Student: The target is a GntR C-terminal domain-containing protein from Anaerovibrio.

Target sequence: MELFDYDMDRAEQHARNNQERQRQENLMHDLKNLLNDETFRRFLWYVLSLCKVMDKSMDVNPVIMAFREGQRDIGIHIMQEVMTAAPEAYEIMRAEHTKQAEEEAETLKMMIKEAILHE

Starting minibinder: DDFFDDFLDDDDDDSPFVKLAKLFQYFDKELGGFSDSQAKAAKRFFKSIFKKYGLDEYADLFDQ

The structures and effects discussed here are a model's predictions and have not been verified by experiment.

Is Ile49Arg in the binder something I'd regret ordering?

Tutor: Not really; predicted binding is about the same. Ile49, in the binder's third helix, lies against the target's His77 and Ile78. Arginine gives that up for a hydrogen bond to the target's Gln24 and a salt bridge to its Glu81. The trade appears to be even, and the starting design remains the parent.

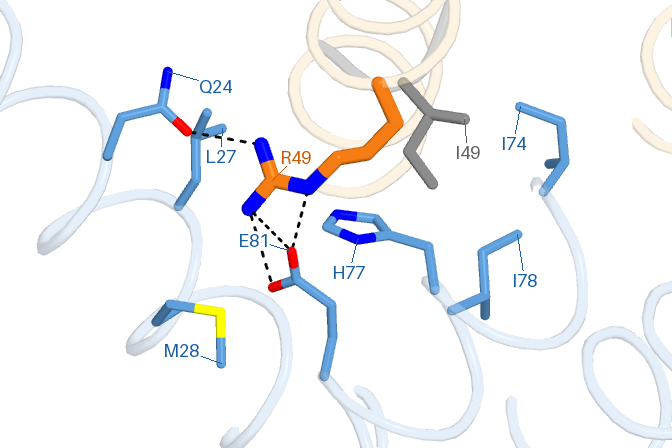
Ile49Arg near the target's Gln24, His77, Ile78 and Glu81, with the old side chain gray, the new one orange and target residues blue. Only one of the repeated predictions is pictured each time, with dashes for its possible hydrogen bonds; the text follows the consensus of the predictions, so the two can differ.

Student: How does binding shift, if at all, with Phe34Asn?

Tutor: It shifts downward in the prediction. From a binder loop, Phe34 reaches the target's Thr39, Phe40 and Phe43. Asparagine makes no lasting contact, probably being too small and polar for this aromatic patch, so we keep the parent.

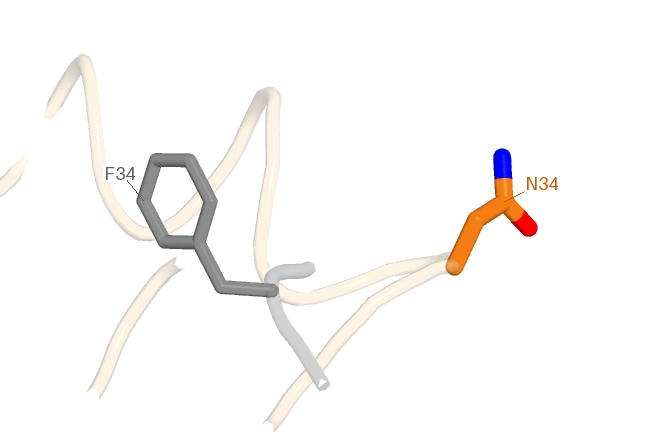
Phe34Asn, with the old binder laid onto the new pose and no target residue close enough to draw.

Student: Would you estimate that Tyr53His strengthens, weakens or preserves binding?

Tutor: Strengthens, by this estimate. Tyr53, in the third helix, rests on the target's Asp73 and Ile74 and hydrogen-bonds to the Asp73 backbone. Histidine loses that bond but still touches both residues, and it adds contact and a hydrogen bond with the target's His77. That new partner may explain the gain. This design becomes the parent.

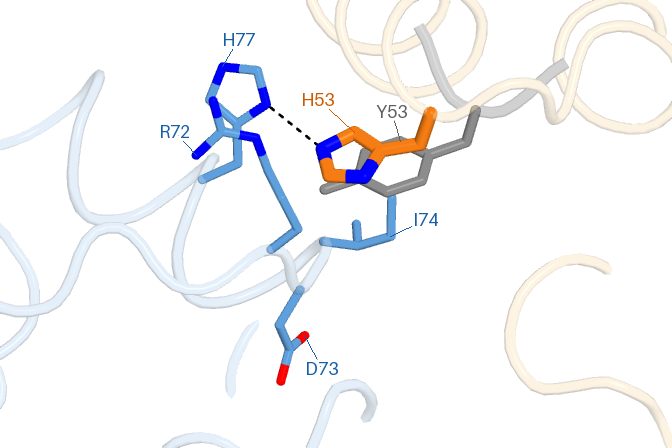
Tyr53His beside the target's Asp73, Ile74 and His77.

Student: Would I regret ordering Gln38Arg?

Tutor: Probably; predicted binding gets worse. Gln38, in the third helix, touches the target's Leu34 and hydrogen-bonds to its Asp37. Arginine forms a salt bridge with Asp37 but leaves Leu34. The charge pair may not repay the lost fit, and Gln38 stays.

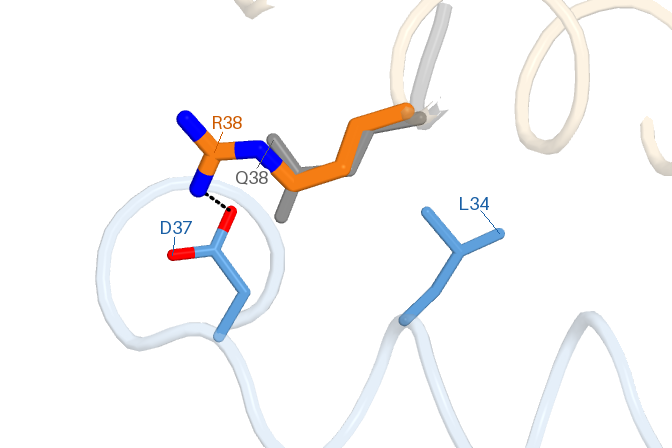
Gln38Arg with the target's Leu34 and Asp37.

Student: Which way does binding move with Phe27Met/Lys52Arg?

Tutor: Downward, the model suggests. Phe27, in the second helix, spans the target's Arg42, Phe43 and Tyr46, while methionine reaches only Phe43. In the third helix, Arg52 stays against the target's His77 but lacks the hydrogen bond from Lys52 to the target's Gln24. Either loss could matter, and neither substitution is kept.

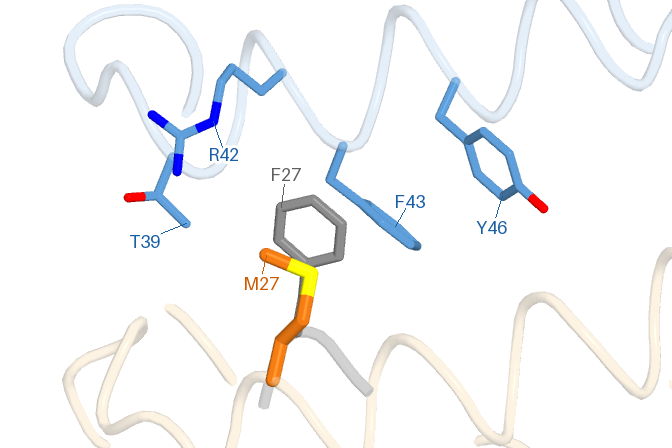
Phe27Met near the target's Thr39, Arg42, Phe43 and Tyr46.

Student: What is your best estimate for Ala42Pro?

Tutor: It greatly weakens predicted binding. Ala42 only grazes the target's Leu34 and Phe40, yet with proline the model cannot place the binder reliably. Proline lacks the backbone hydrogen a helix needs, so it probably distorts the third helix. Alanine stays.

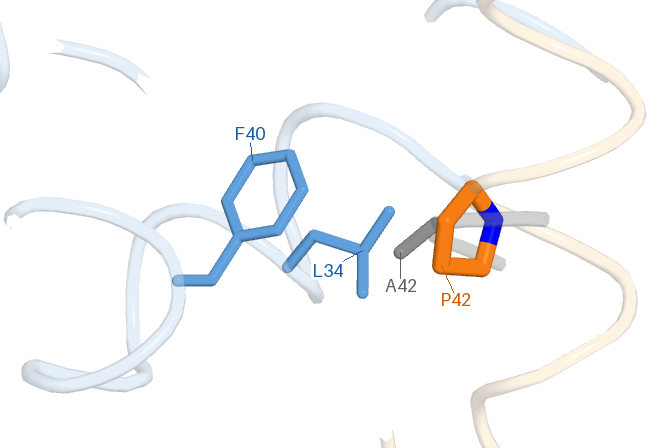
Ala42Pro by the target's Leu34 and Phe40.

Student: Is Phe17Leu/Ile49Glu an order I'd regret?

Tutor: Very likely; predicted binding gets far worse. In the parent, Phe17 of the second helix touches the target's Ile74, and Ile49 sits against its Ile74, His77 and Ile78. The variant has no dependable binding arrangement. An acid beside those isoleucines and near the target's Glu81 is a plausible cause, but I can't separate the two substitutions. Both are dropped.

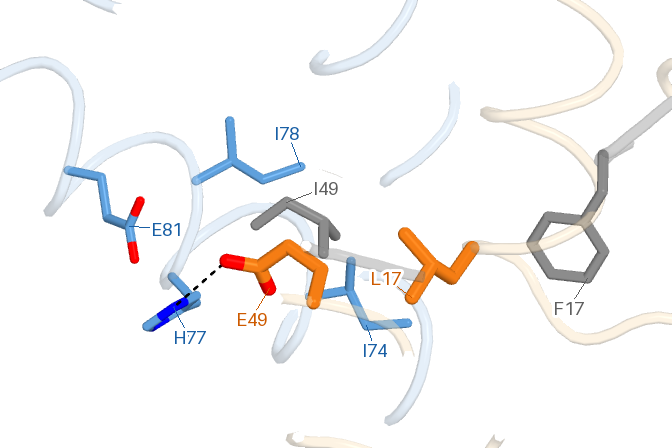
Phe17Leu/Ile49Glu with the target's Ile74, His77, Ile78 and Glu81.

Student: Can you tell me how binding responds to Phe27Glu?

Tutor: It is predicted to fall. The ring's contacts with the target's Arg42, Phe43 and Tyr46 disappear, and glutamate finds no stable partner, not even Arg42. This site seems to prefer a broad hydrophobic surface, so Phe27 stays.

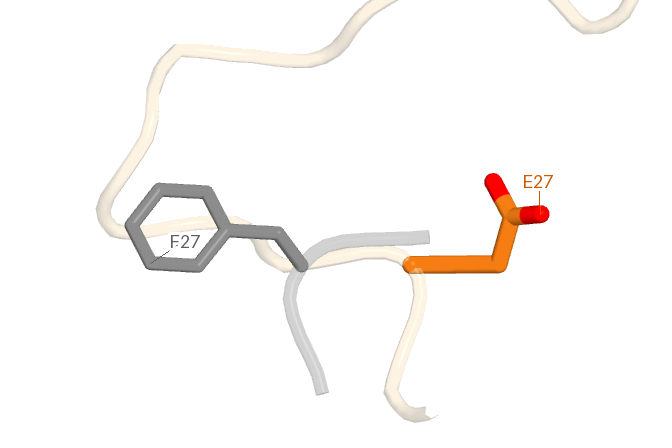
Phe27Glu, with the old binder overlaid on the new pose and no target residue near enough to show.

Student: Does Phe7Tyr/Ile49Gln strengthen, weaken or preserve binding?

Tutor: Weakens it greatly, by this estimate. Phe7, in the first helix, meets the target's Leu50, while Ile49 covers its Ile74, His77 and Ile78. Both substitutions add polarity at largely hydrophobic contacts, which may be why the model settles on no clear complex. Their shares are unknown, and the parent stands.

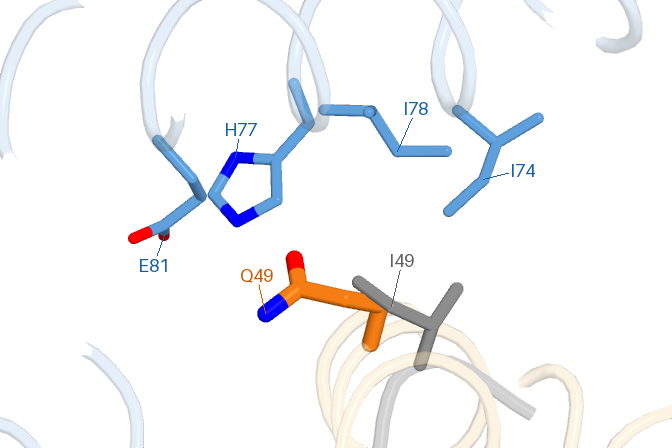
Ile49Gln near the target's Ile74, His77, Ile78 and Glu81.

Student: Would I be sorry to have ordered Phe17Asn/His53Arg?

Tutor: No, it is predicted to improve binding. Asn17 only brushes the target's Ile74, where Phe17 rested. Arg53 lacks histidine's hydrogen bond to the target's His77, but still lies along Ile74 and His77 and forms a salt bridge with its Asp73. The binder's Lys52 also gains a salt bridge to the target's Glu81. The charge pairing could explain the gain, though neither substitution is tested alone. Both enter the new parent.

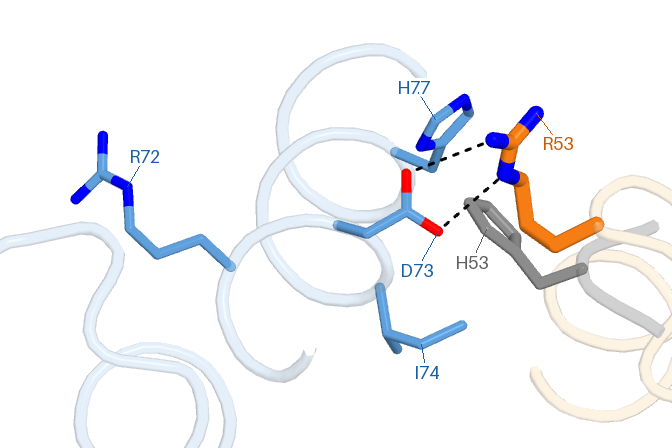
His53Arg beside the target's Asp73, Ile74 and His77.

Student: How does binding shift with Ile49Arg on this parent?

Tutor: Sharply downward, in the prediction. Arginine again bonds to the target's Gln24 and Glu81, abandoning isoleucine's contacts with its Ile74, His77 and Ile78. This time the binder's Lys52 already holds Gln24 and Glu81, and it loses both. Arg49 seems merely to displace a neighbor while sacrificing packing, which could explain why a once neutral substitution is now costly. Ile49 stays.

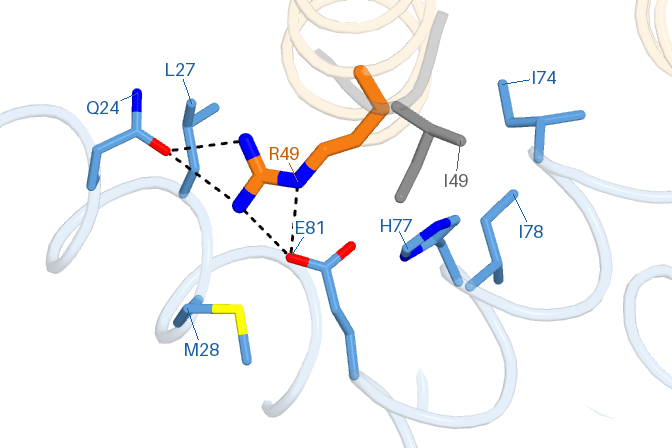
Ile49Arg among the target's Gln24, Ile74, His77, Ile78 and Glu81.

Student: Could you give me your best estimate for Leu20Ile?

Tutor: It strengthens predicted binding. Leu20, in the second helix, touches the target's Val47, and isoleucine reaches both Val47 and Cys51. The binder's Arg53 also picks up a hydrogen bond to the target's His77. Branching nearer the backbone apparently fits this hydrophobic site better, and this design becomes the parent.

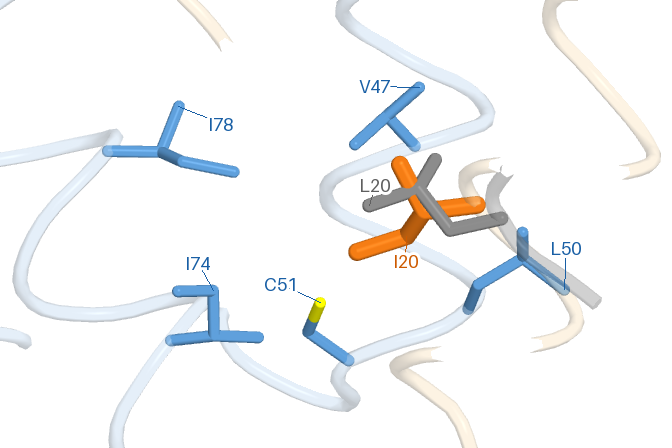
Leu20Ile near the target's Val47, Leu50 and Cys51.

Student: Is Arg53Ser something I'd regret?

Tutor: Very probably; predicted binding gets far worse. Serine hydrogen-bonds to the target's Asp73 and His77, but loses the salt bridge and arginine's packing against Ile74 and His77. The binder changes position, and its Ile20 leaves the target's Val47 and Cys51. Hydrogen bonds without a larger side chain seem insufficient here, so Arg53 stays.

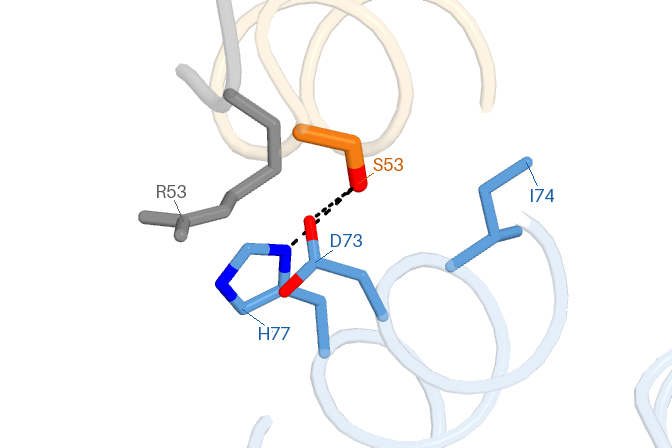
Arg53Ser with the target's Asp73, Ile74 and His77.

Student: What shift, if any, comes with Leu23Ile?

Tutor: A large downward one is predicted. Leu23, in the second helix, lies against the target's Phe43 and Tyr46. Isoleucine keeps Tyr46 but swaps Phe43 for Leu50. Losing Phe43 may matter, though the contacts don't fully explain so large a drop. We keep leucine.

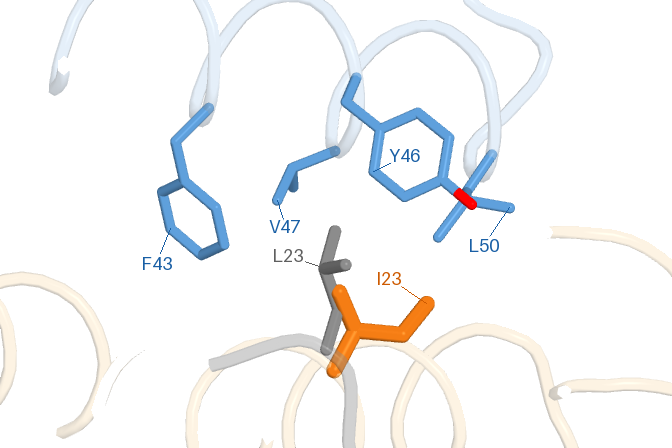
Leu23Ile near the target's Phe43, Tyr46 and Leu50.

Student: Would Phe24Tyr strengthen, weaken or preserve binding?

Tutor: Weaken it, by this estimate. Either ring, projecting from the second helix, meets the target's Phe43, so the contacts offer no explanation. The added hydroxyl might be costly to bury. Phe24 stays.

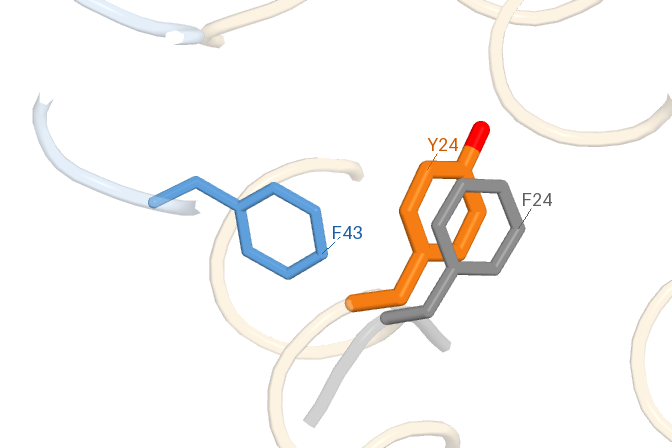
Phe24Tyr beside the target's Phe43.

Student: Would I regret ordering Leu8Val?

Tutor: Not really; predicted binding is essentially unchanged. Leu8, in the first helix, touches the target's Tyr46 and Leu50, and the shorter valine holds neither. The binder's Phe3 and Phe4 gain contact with the target's Arg42, which may compensate. With no gain, the parent stays.

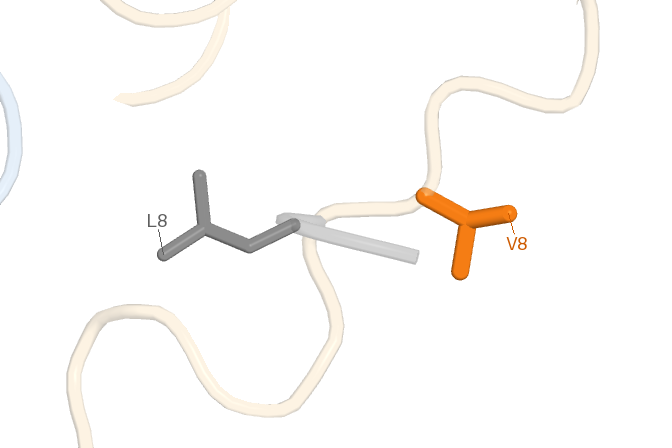
Leu8Val, with the old binder laid onto the new pose and no target residue within drawing range.

Student: How does binding shift with Ala41Ile/Arg44Glu?

Tutor: Downward, according to the model. Both sit in the third helix. Ile41 touches the target's Asp30 and Leu34, as alanine does. Arg44 has a salt bridge to that Asp30, whereas glutamate just skims the target's Leu27. I suspect the charge reversal, but the bulkier isoleucine could contribute. Neither is kept.

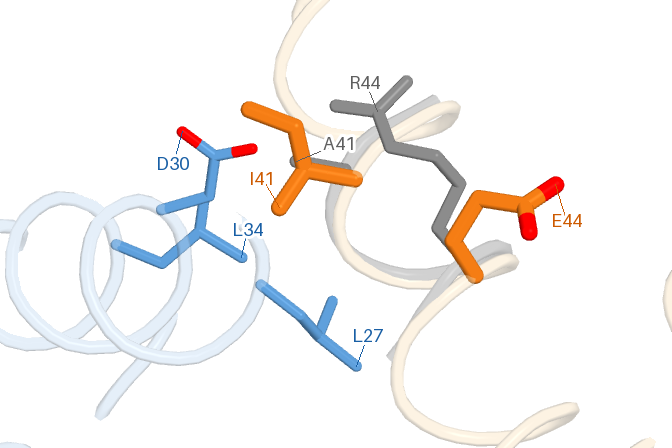
Ala41Ile/Arg44Glu with the target's Leu27, Asp30 and Leu34.

Student: What would you estimate for Phe45Asn/Arg53Leu?

Tutor: Much weaker predicted binding. Phe45, in the third helix, lies against the target's Leu31, Ile78 and Glu81, and Arg53 pairs with its Asp73. The variant removes both a large hydrophobic ring and that charge, and the model finds no trustworthy placement for it. Either change could be responsible, so the parent stands.

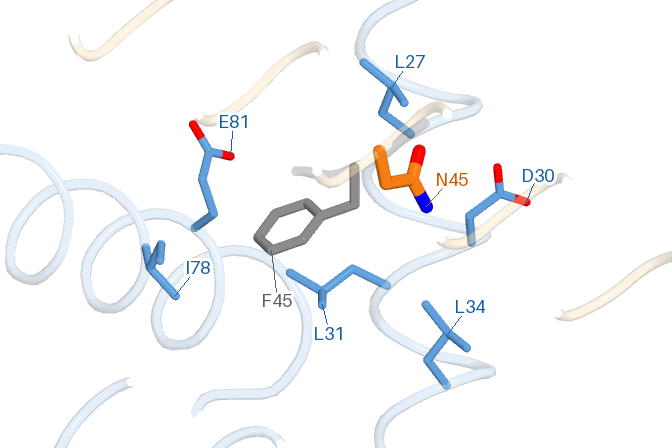
Phe45Asn, laid onto the parent's pose, near the target's Leu31, Ile78 and Glu81.

Student: Is Ile20Asn something I'd regret ordering?

Tutor: Very likely; predicted binding gets far worse. Asparagine loses isoleucine's hold on the target's Val47 and Cys51 and finds no lasting replacement. The binder moves, with its Phe4 and Leu8 leaving the target's Tyr46 and its Leu23 leaving Phe43. A hydrophobic residue at 20 seems to hold this side in place, so isoleucine stays.

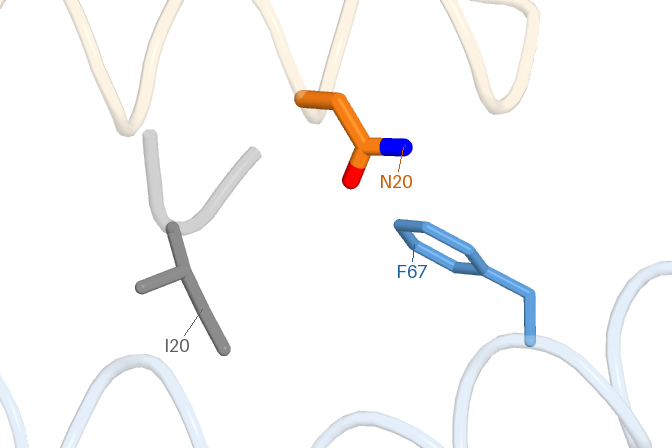
Ile20Asn, with the old binder laid onto the new pose, and the target's Phe67.

Student: Which design is best overall?

Tutor: The one carrying Phe17Asn/Leu20Ile/Tyr53Arg relative to the start. It is predicted to bind far better, and its interface is modelled with confidence.

Final sequence: DDFFDDFLDDDDDDSPNVKIAKLFQYFDKELGGFSDSQAKAAKRFFKSIFKKRGLDEYADLFDQ

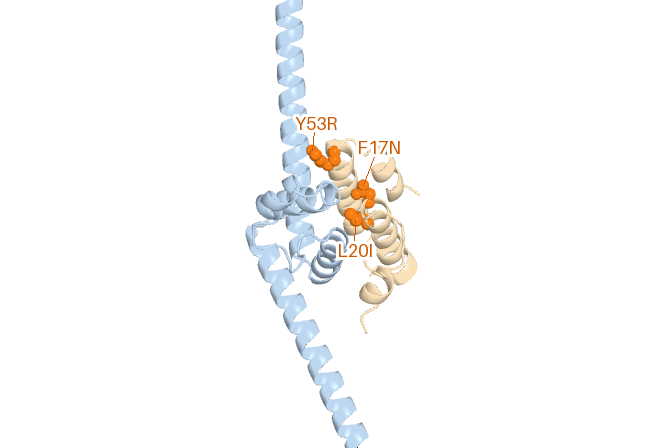
The final complex, with the target pale blue, the binder pale orange and the side chains that differ from the start as orange spheres.

Student: So what does this target want from a binder?

Tutor: The predictions favor closely fitted hydrophobic side chains against the target's surface from Phe40 to Cys51. On the binder, that means isoleucine at 20, leucine at 23 and phenylalanine at 24, 27 and 34. Shape matters, since the same leucine-to-isoleucine swap helps at 20 and hurts at 23. Position 8 is more forgiving.

In the binder's third helix, Phe45, Phe46 and Ile49 cover a patch around the target's Ile78, although Phe45 is changed only in a pair and Phe46 never. Around them, the best design matches the target's acids with positive charges: Arg44 to Asp30, Lys52 to Glu81 and Arg53 to Asp73. Position 53 seems to need a side chain large enough to lie along the target's Ile74 and His77 while making a polar bond, and position 38 favors glutamine over arginine.

The predictions argue against polar residues at 20, 27 and 34, proline at 42 and serine at 53. They also discourage trading packing for a salt bridge, especially when a neighboring residue already supplies it.